The target is TusB, a small bacterial protein of the sulfur relay that modifies uridine in tRNA. Its site is a helical surface with a nonpolar centre, bordered by strands, loops and several acidic side chains.

Target sequence: MLHIIKSEAGFQQAKTYLKKGDDVLFVESACYLAMSVDTTQEWQCYFLEQDMDARGLVTEGRKSLQVTDFKGFVELTERHIASTTWD

Starting sequence of the 94-residue minibinder: SLPITASITAGPDDVRVELTADGLTVAMRALEVTPRVLTVDLIVSDAGRPRPLYDLAPILALPAGAKDDPARVAAVMAEYAEYFLRRLVRRKRQ

A model of the two together, with the target as the first chain:
């Protein structure tokens, strides 16, 4: 499943549903979670590049973080039969 | 050979695109335009469903010099919308 996270509150709600093979995309204010998210989980986390840049968030020194653009977002929607948005 | 119905508005205070194919619609409305980026209200819907598939406010890259030309902003939005729409249709047909 693809989980699109729009906020920190959205992530706290989503956490108990995340499973092996899921992808998690952080957008909007949820991009601030790049400073704290645990990337060693069995699910993959992605951050929308322009949303990160607009908030002055950099991925330098956070080697396990994955950053993607709009086309990468579209590709994530294709990998999964279903998606859920958390806000 | 995918027939796409397009509705494009490119006014000074109202830039929006709406592309439809196979009952799927990708709609974008410009919320904020800066020299480098464009914030859009993105709504993706399927005519057979009561709720949007996606309802997001992503920030998109904007080519240099496009900021003050609503037609160029609309063209950029249409390119993003068409990219998404074609892939949604392809997946739906599988």
């Amino acid at each position: 499943m693809l989980h699109i996270i729009k906020s920190e509150a959205g992530f706290q709600q989503a956490k108990t549903y995340l499973k092996k093979g899921d992808d998690v995309l952080f957008v909007e204010s949820a991009c601030y979670l790049a400073m704290s998210v645990d990337t060693t989980q069995e699910w993959q986390c992605y951050f929308l590049e322009q949303d990160m840049d607009a908030r002055g968030l950099v991925t330098e020194g956070r080697k396990s973080l994955q950053v993607t653009d709009f086309k990468g977002f579209v590709e994530l929607t294709e990998r999964h039969i279903a998606s859920t948005t958390w806000d | 050979s995918l027939p796409i119905t397009a509705s494009i508005t490119a006014g000074p205070d109202d830039v929006r695109v709406e592309l439809t194919a196979d009952g799927l619609t990708v709609a974008m409305r410009a919320l904020e335009v800066t020299p480098r980026v464009l914030t859009v209200d993105l709504i993706v819907s399927d005519a057979g469903r009561p709720r949007p598939l996606y309802d997001l406010a992503p920030i998109l890259a904007l080519p240099a010099g496009a900021k003050d030309d609503p037609a160029r902003v609309a063209a950029v939005m249409a390119e993003y919308a068409e990219y998404f729409l074609r892939r949604l249709v392809r997946r739906k047909r599988q």

All structures and outcomes described here are computed predictions, and none has been measured at the bench.

In the starting complex, the binder's Met28, Leu42, Leu60, Tyr80 and Phe84 gather around the target's Phe70, while its Tyr54 and Leu56 cover the target's Ile4 and Phe73. Backbone hydrogen bonds link binder residues 55, 57 and 59 to the target's Lys6, Glu28 and Asp51, and arginines on the binder's helix pair with the target's Glu78. Each candidate is made from, and compared with, the best design so far, called the template.

The first candidate changes isoleucine 59 to leucine and tyrosine 80 to glutamine, and it ranks worse. Leu59, on the binder's sixth strand, keeps the contacts with the target's Gln50 and Asp51, and Gln80, on the helix, still meets the target's Phe70. The binder even adds contacts, from Ala61 to the target's Gln50 and from Tyr83 to its Glu75. A polar amide may be a poorer neighbour for Phe70 than an aromatic ring, but the effects of the two changes cannot be separated.

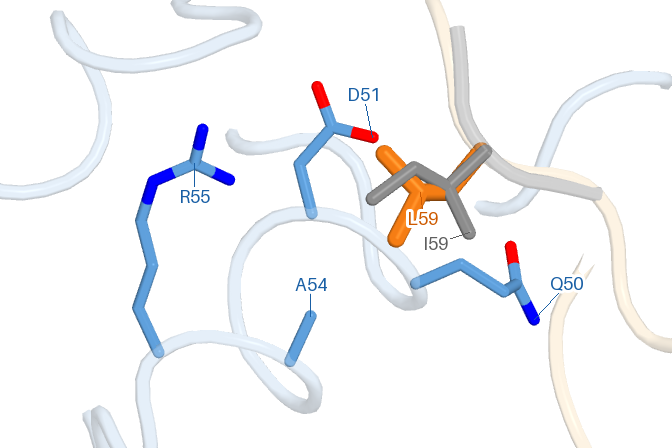
Isoleucine 59 to leucine, with the old side chain in gray, the new one in orange and the target's Gln50, Asp51, Ala54 and Arg55 in blue. Only one of the repeated predictions is pictured each time, with dashes for its possible hydrogen bonds; the text follows the consensus of the predictions, so the two can differ.

With leucine 60 to histidine and tyrosine 83 to tryptophan, predicted affinity falls steeply. In the template, Leu60 of the sixth strand rests against the target's Phe70, and Tyr83 of the helix against its Lys71 and Val74. The candidate cannot be placed reliably on the target, so its contacts are unknown. Either a polar imidazole in the nonpolar cluster or a bulky indole between the helices could be responsible.

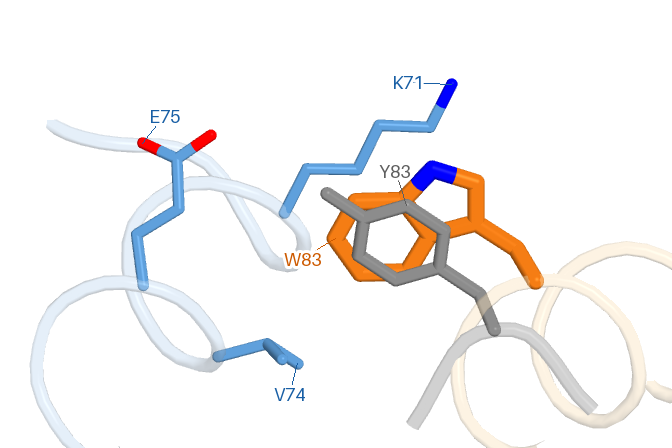
Tyrosine 83 to tryptophan, beside the target's Lys71, Val74 and Glu75.

Changing tyrosine 54 to isoleucine, on the fifth strand, is predicted to weaken binding greatly. The tyrosine lies across the target's Ile4, Phe73 and Thr77 and forms a hydrogen bond with its Ser83. Isoleucine reaches only Ile4 and Phe73, and the binder's Leu42 trades the target's Phe70 for Phe73. Nonpolar character alone seems insufficient at a position where a long ring can also deliver a hydroxyl to a partner.

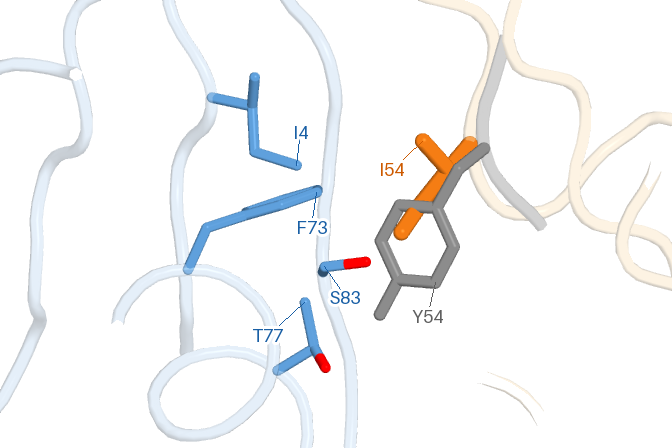
Tyrosine 54 to isoleucine, among the target's Ile4, Phe73, Thr77 and Ser83.

A candidate combining tyrosine 83 to tryptophan with arginine 91 to lysine ranks far worse. The template's Arg91, near the end of the helix, hydrogen-bonds to the target's backbone at Thr77, His80 and Ile81. No dependable model of the new complex emerges to show what replaces this. Both candidates carrying Trp83 share that fate, which casts suspicion on the larger ring, although neither tests it alone.

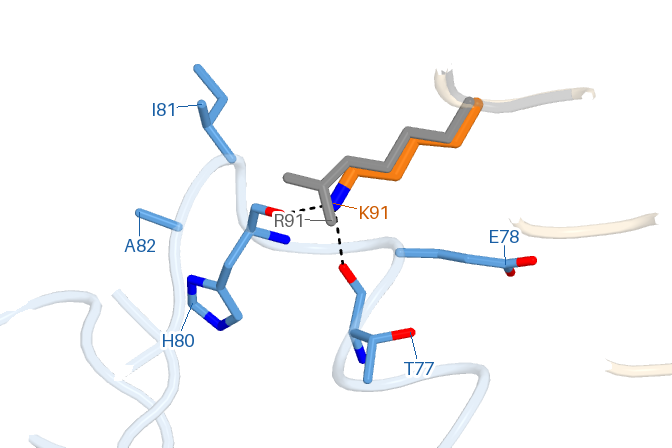
Arginine 91 to lysine, near the target's Thr77, Glu78, His80 and Ile81.

Predicted affinity is much lower after the single change of phenylalanine 84 to leucine. From the binder's helix, Phe84 reaches the target's Phe70, Phe73, Val74 and Thr77, at the heart of the nonpolar patch. With leucine, the binder's placement becomes uncertain. The smaller, branched side chain probably cannot fill this space or reproduce the ring-to-ring contacts of phenylalanine.

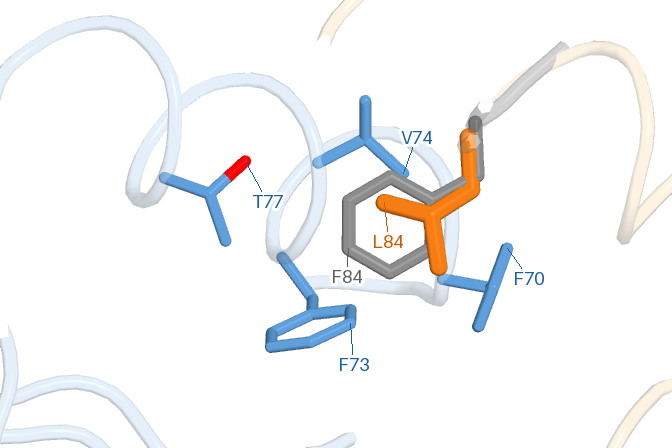
Phenylalanine 84 to leucine, facing the target's Phe70, Phe73, Val74 and Thr77.

When isoleucine 59 to asparagine is paired with arginine 91 to lysine, predicted affinity rises. Asn59 retains the contacts with the target's Gln50 and Asp51 and adds a hydrogen bond to Asp51. Lys91 still bonds to the target's backbone at Thr77 and His80, and touches Ile81 without bonding to it. The binder's Ala61 gains the target's Gln50 and its Tyr83 bonds to the target's Glu75, though both contacts also appear in the first candidate. An amide plausibly suits this polar edge better than a hydrocarbon, but neither change can take sole credit. Both enter the template, and the tolerance of Lys91 points further to Trp83 as the earlier liability.

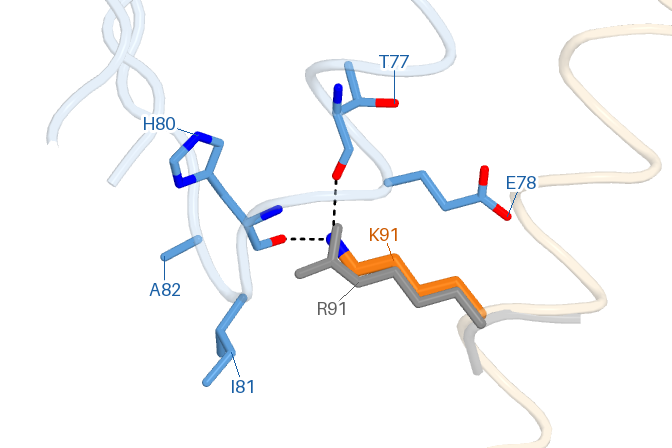
Arginine 91 to lysine, alongside the target's Thr77, His80, Ile81 and Ala82.

On this template, tyrosine 83 to glutamate ranks worse. Glutamate stays against the target's Lys71 but gives up the contact with Val74 and the hydrogen bond to Glu75. The binder's Phe84 regains a contact with the target's Thr77, which does not make up the difference. The likely costs are leaving Val74 less covered and bringing a negative charge close to Glu75.

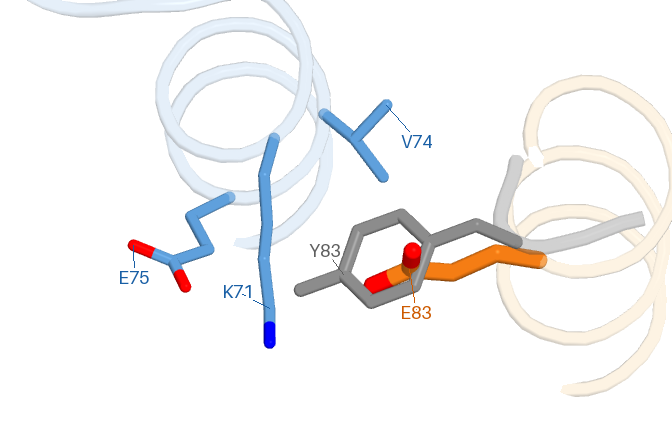
Tyrosine 83 to glutamate, with the target's Lys71, Val74 and Glu75.

Leucine 56 to glutamate together with phenylalanine 84 to lysine is predicted to weaken binding severely. In the template, Leu56 of the fifth strand touches the target's Lys6 and Phe73, while Phe84 sits against its Phe70, Phe73 and Val74. The candidate has no trustworthy bound arrangement. Burying a charge means stripping away its water, and these largely nonpolar surroundings presumably offer little in return, though either change might be enough to explain the loss.

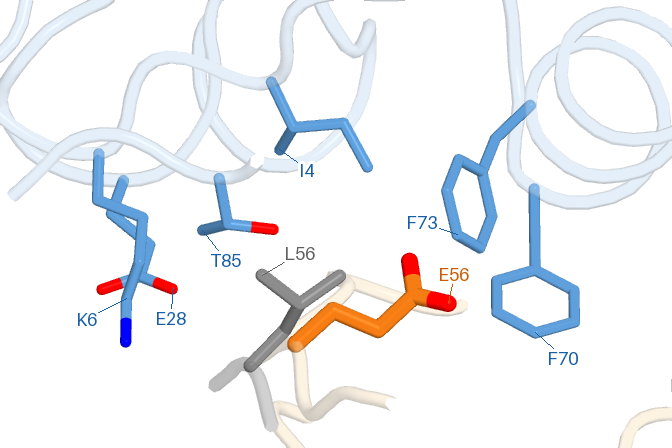
Leucine 56 to glutamate, with the candidate laid onto the template's pose near the target's Ile4, Lys6, Glu28 and Phe73.

Phenylalanine 84 to methionine ranks far worse. Once again the ring's contacts with the target's Phe70, Phe73 and Val74 give way to a complex too uncertain to interpret. Methionine is nonpolar and flexible, yet like leucine it fails to substitute, suggesting that the position depends on the size and flat shape of an aromatic ring.

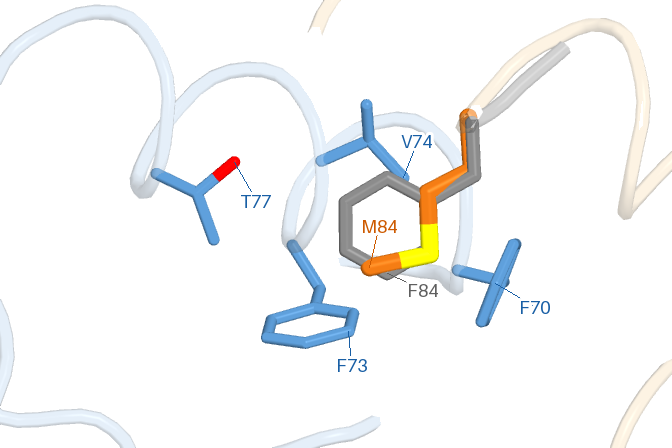
Phenylalanine 84 to methionine, opposite the target's Phe70, Phe73, Val74 and Thr77.

Changing glycine 48 to aspartate, in a binder loop, gives a higher predicted affinity. Neither residue makes lasting contact with the target, so the interface does not explain the result. An effect on the loop's conformation or the binder's charge is conceivable. Asp48 joins Asn59 and Lys91 in the template.

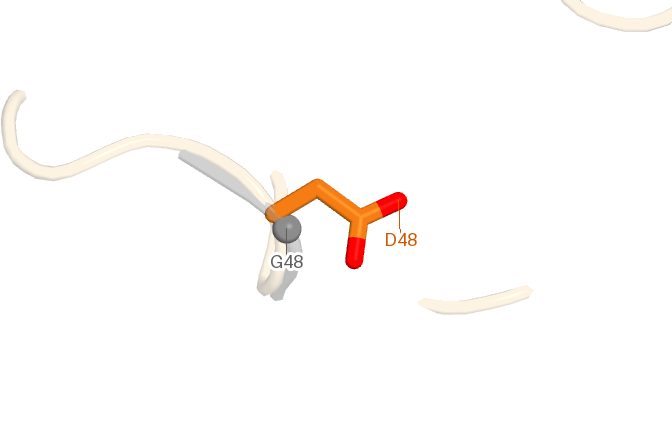
Glycine 48 to aspartate, with no target residue near enough to be drawn.

Alanine 57 to asparagine leaves predicted affinity essentially unchanged. This loop residue makes a backbone hydrogen bond to the target's Glu28 in either form, and an interaction through the main chain may well be indifferent to the added amide. The template keeps alanine.

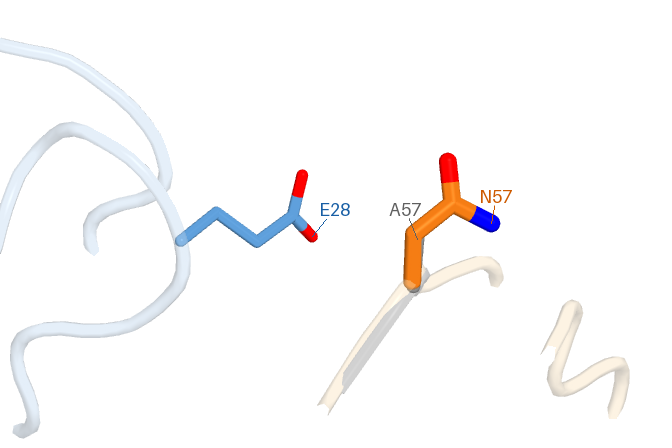
Alanine 57 to asparagine, next to the target's Glu28.

Tyrosine 54 to isoleucine, now made in the updated template, ranks worse. Isoleucine holds on to the target's Phe73 alone, losing Ile4, Thr77 and the hydrogen bond to Ser83, while the binder's Leu42 parts from the target's Phe70. The penalty is less severe than before, but it again suggests that a short, branched side chain cannot span this surface.

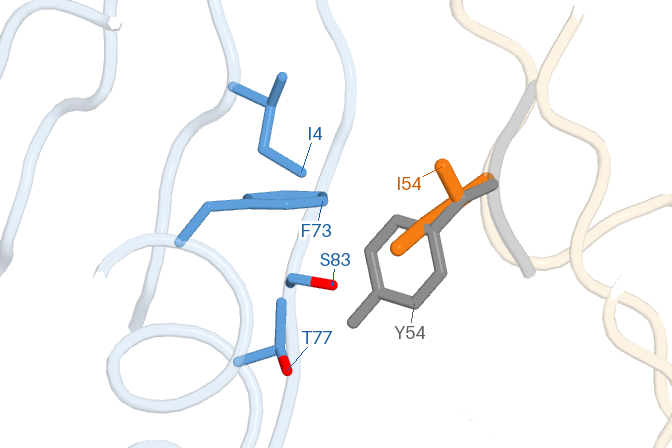
Tyrosine 54 to isoleucine, set against the target's Ile4, Phe73, Thr77 and Ser83.

With tyrosine 54 to leucine and arginine 87 to leucine, predicted affinity falls sharply. Leu54 only grazes the target's Ile4, Phe73 and Thr85, and has no hydroxyl to offer Ser83. On the helix, Leu87 keeps arginine's contact with the target's Val74 but loses both the packing and the salt bridge with Glu78. Each change removes a polar interaction along with some close fit, so both may contribute.

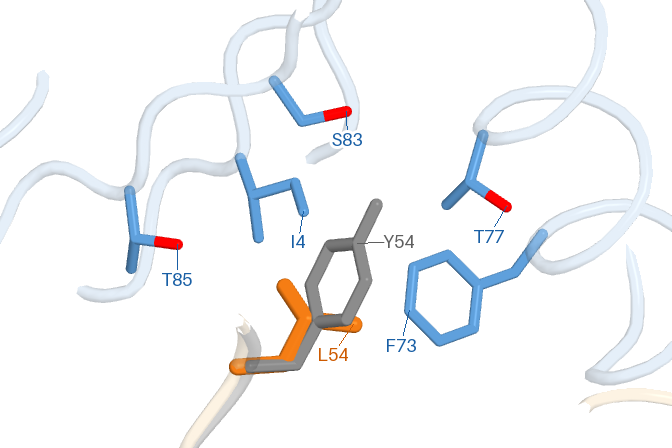
Tyrosine 54 to leucine, amid the target's Ile4, Phe73, Thr77, Ser83 and Thr85.

The candidate carrying leucine 56 to threonine and asparagine 59 to valine ranks far worse. Leu56 fits against the target's Ile4, Lys6 and Phe73, whereas threonine loses Phe73 and merely brushes Ile4, Lys6 and Glu28. Val59 adds contact with the target's Ala54 and keeps the backbone bond to Asp51, but lacks asparagine's additional hydrogen bond. Elsewhere, the binder's Tyr54, Ala61 and Tyr83 lose their respective links to the target's Ser83, Gln50 and Glu75. The interface appears to loosen broadly, with neither change isolated as the cause.

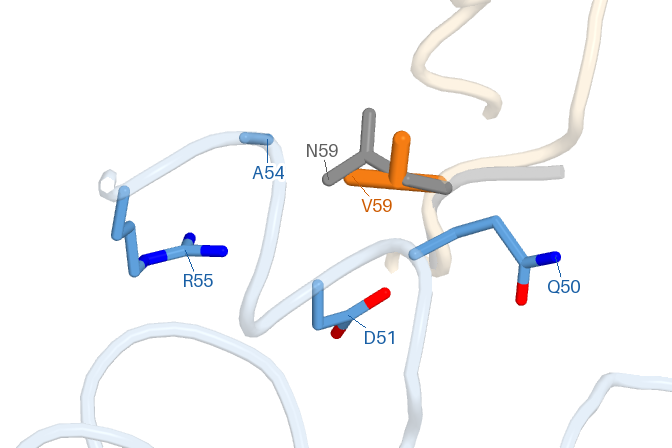
Asparagine 59 to valine, by the target's Gln50, Asp51, Ala54 and Arg55.

Asparagine 59 to glycine is predicted to strengthen binding. Glycine keeps only the backbone hydrogen bond to the target's Asp51, but other binder residues engage: Arg36 forms a salt bridge with the target's Asp53, and Val37 settles against Gln50 and Asp53. Meanwhile the binder's Tyr83 and Arg90 lose their polar links to the target's Glu75 and Glu78. Removing the side chain may let this edge of the binder sit closer, a gain that apparently outweighs those losses. Gly59 passes into the template.

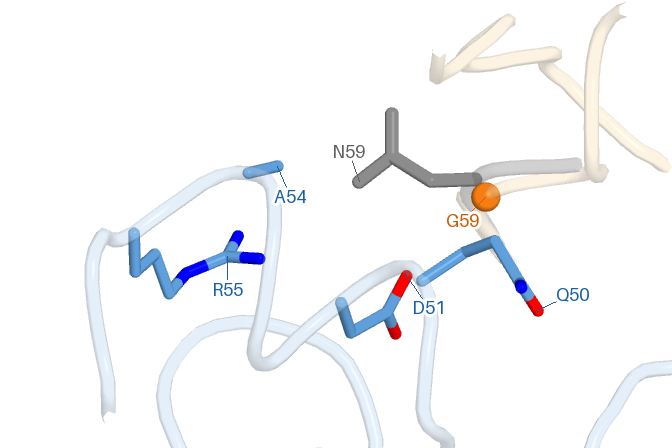
Asparagine 59 to glycine, near the target's Gln50, Asp51, Ala54 and Arg55.

Predicted affinity is lower with leucine 42 to tyrosine, on the fourth strand. Tyrosine still touches the target's Phe70, but the binder's Met28 no longer does. The binder's Tyr54 also loses its bond to the target's Ser83, and Leu56 its contact with the target's Ile4. The larger ring probably crowds the cluster and displaces its neighbours.

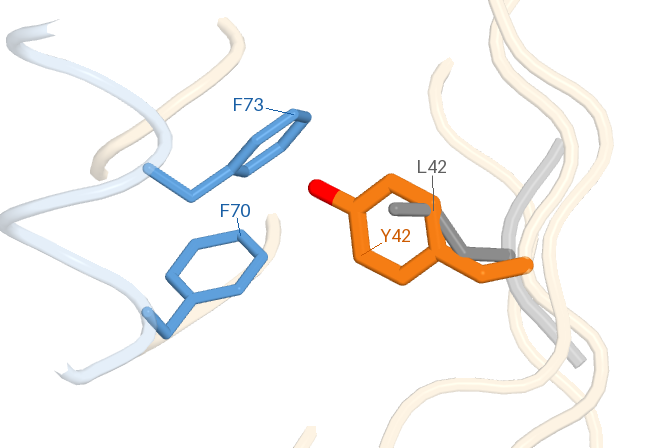
Leucine 42 to tyrosine, beside the target's Phe70 and Phe73.

The best design of the series carries glycine 48 to aspartate, isoleucine 59 to glycine and arginine 91 to lysine. It ranks far better than the start, and its interface is modelled with confidence.

Final sequence: SLPITASITAGPDDVRVELTADGLTVAMRALEVTPRVLTVDLIVSDADRPRPLYDLAPGLALPAGAKDDPARVAAVMAEYAEYFLRRLVRKKRQ

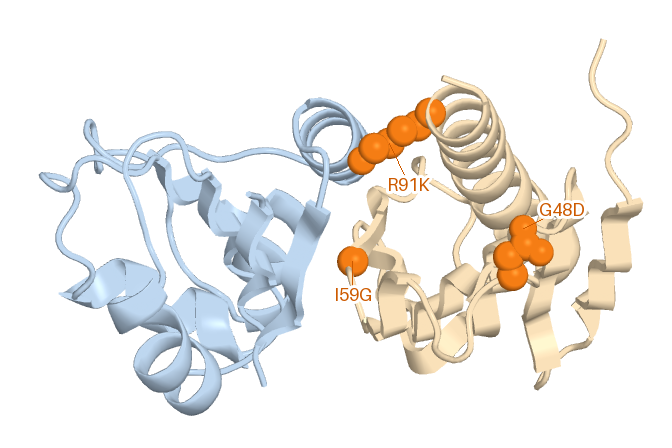
The whole final complex, with the target in pale blue, the binder in pale orange and the side chains that differ from the start as orange spheres.

Against TusB, the predictions favor a closely fitted nonpolar core over the target's Ile4, Phe70, Phe73 and Val74. The clearest preferences are for phenylalanine at binder position 84, where neither leucine nor methionine serves, and tyrosine at 54, which combines broad packing with a hydrogen bond to the target's Ser83. Tyrosine is preferred to glutamate at binder position 83, and probably to tryptophan, while leucine is preferred to the bulkier tyrosine at 42. The binder's Leu56, Leu60 and Tyr80, and the salt bridge from its Arg87 to the target's Glu78, also seem worth keeping, although that evidence comes only from paired changes.

At the rim, the predictions favor glycine at binder position 59, with its backbone bonded to the target's Asp51 and the binder's Arg36 and Val37 meeting the target's Asp53. Binder position 57 accepts alanine or asparagine, either lysine or arginine at 91 can reach the target's backbone, and aspartate is favored at 48 for reasons the contacts do not reveal. The changes to avoid are those that replace the central aromatic rings with aliphatic chains, bring charged or polar groups into the core, or add bulk where the fit is already close.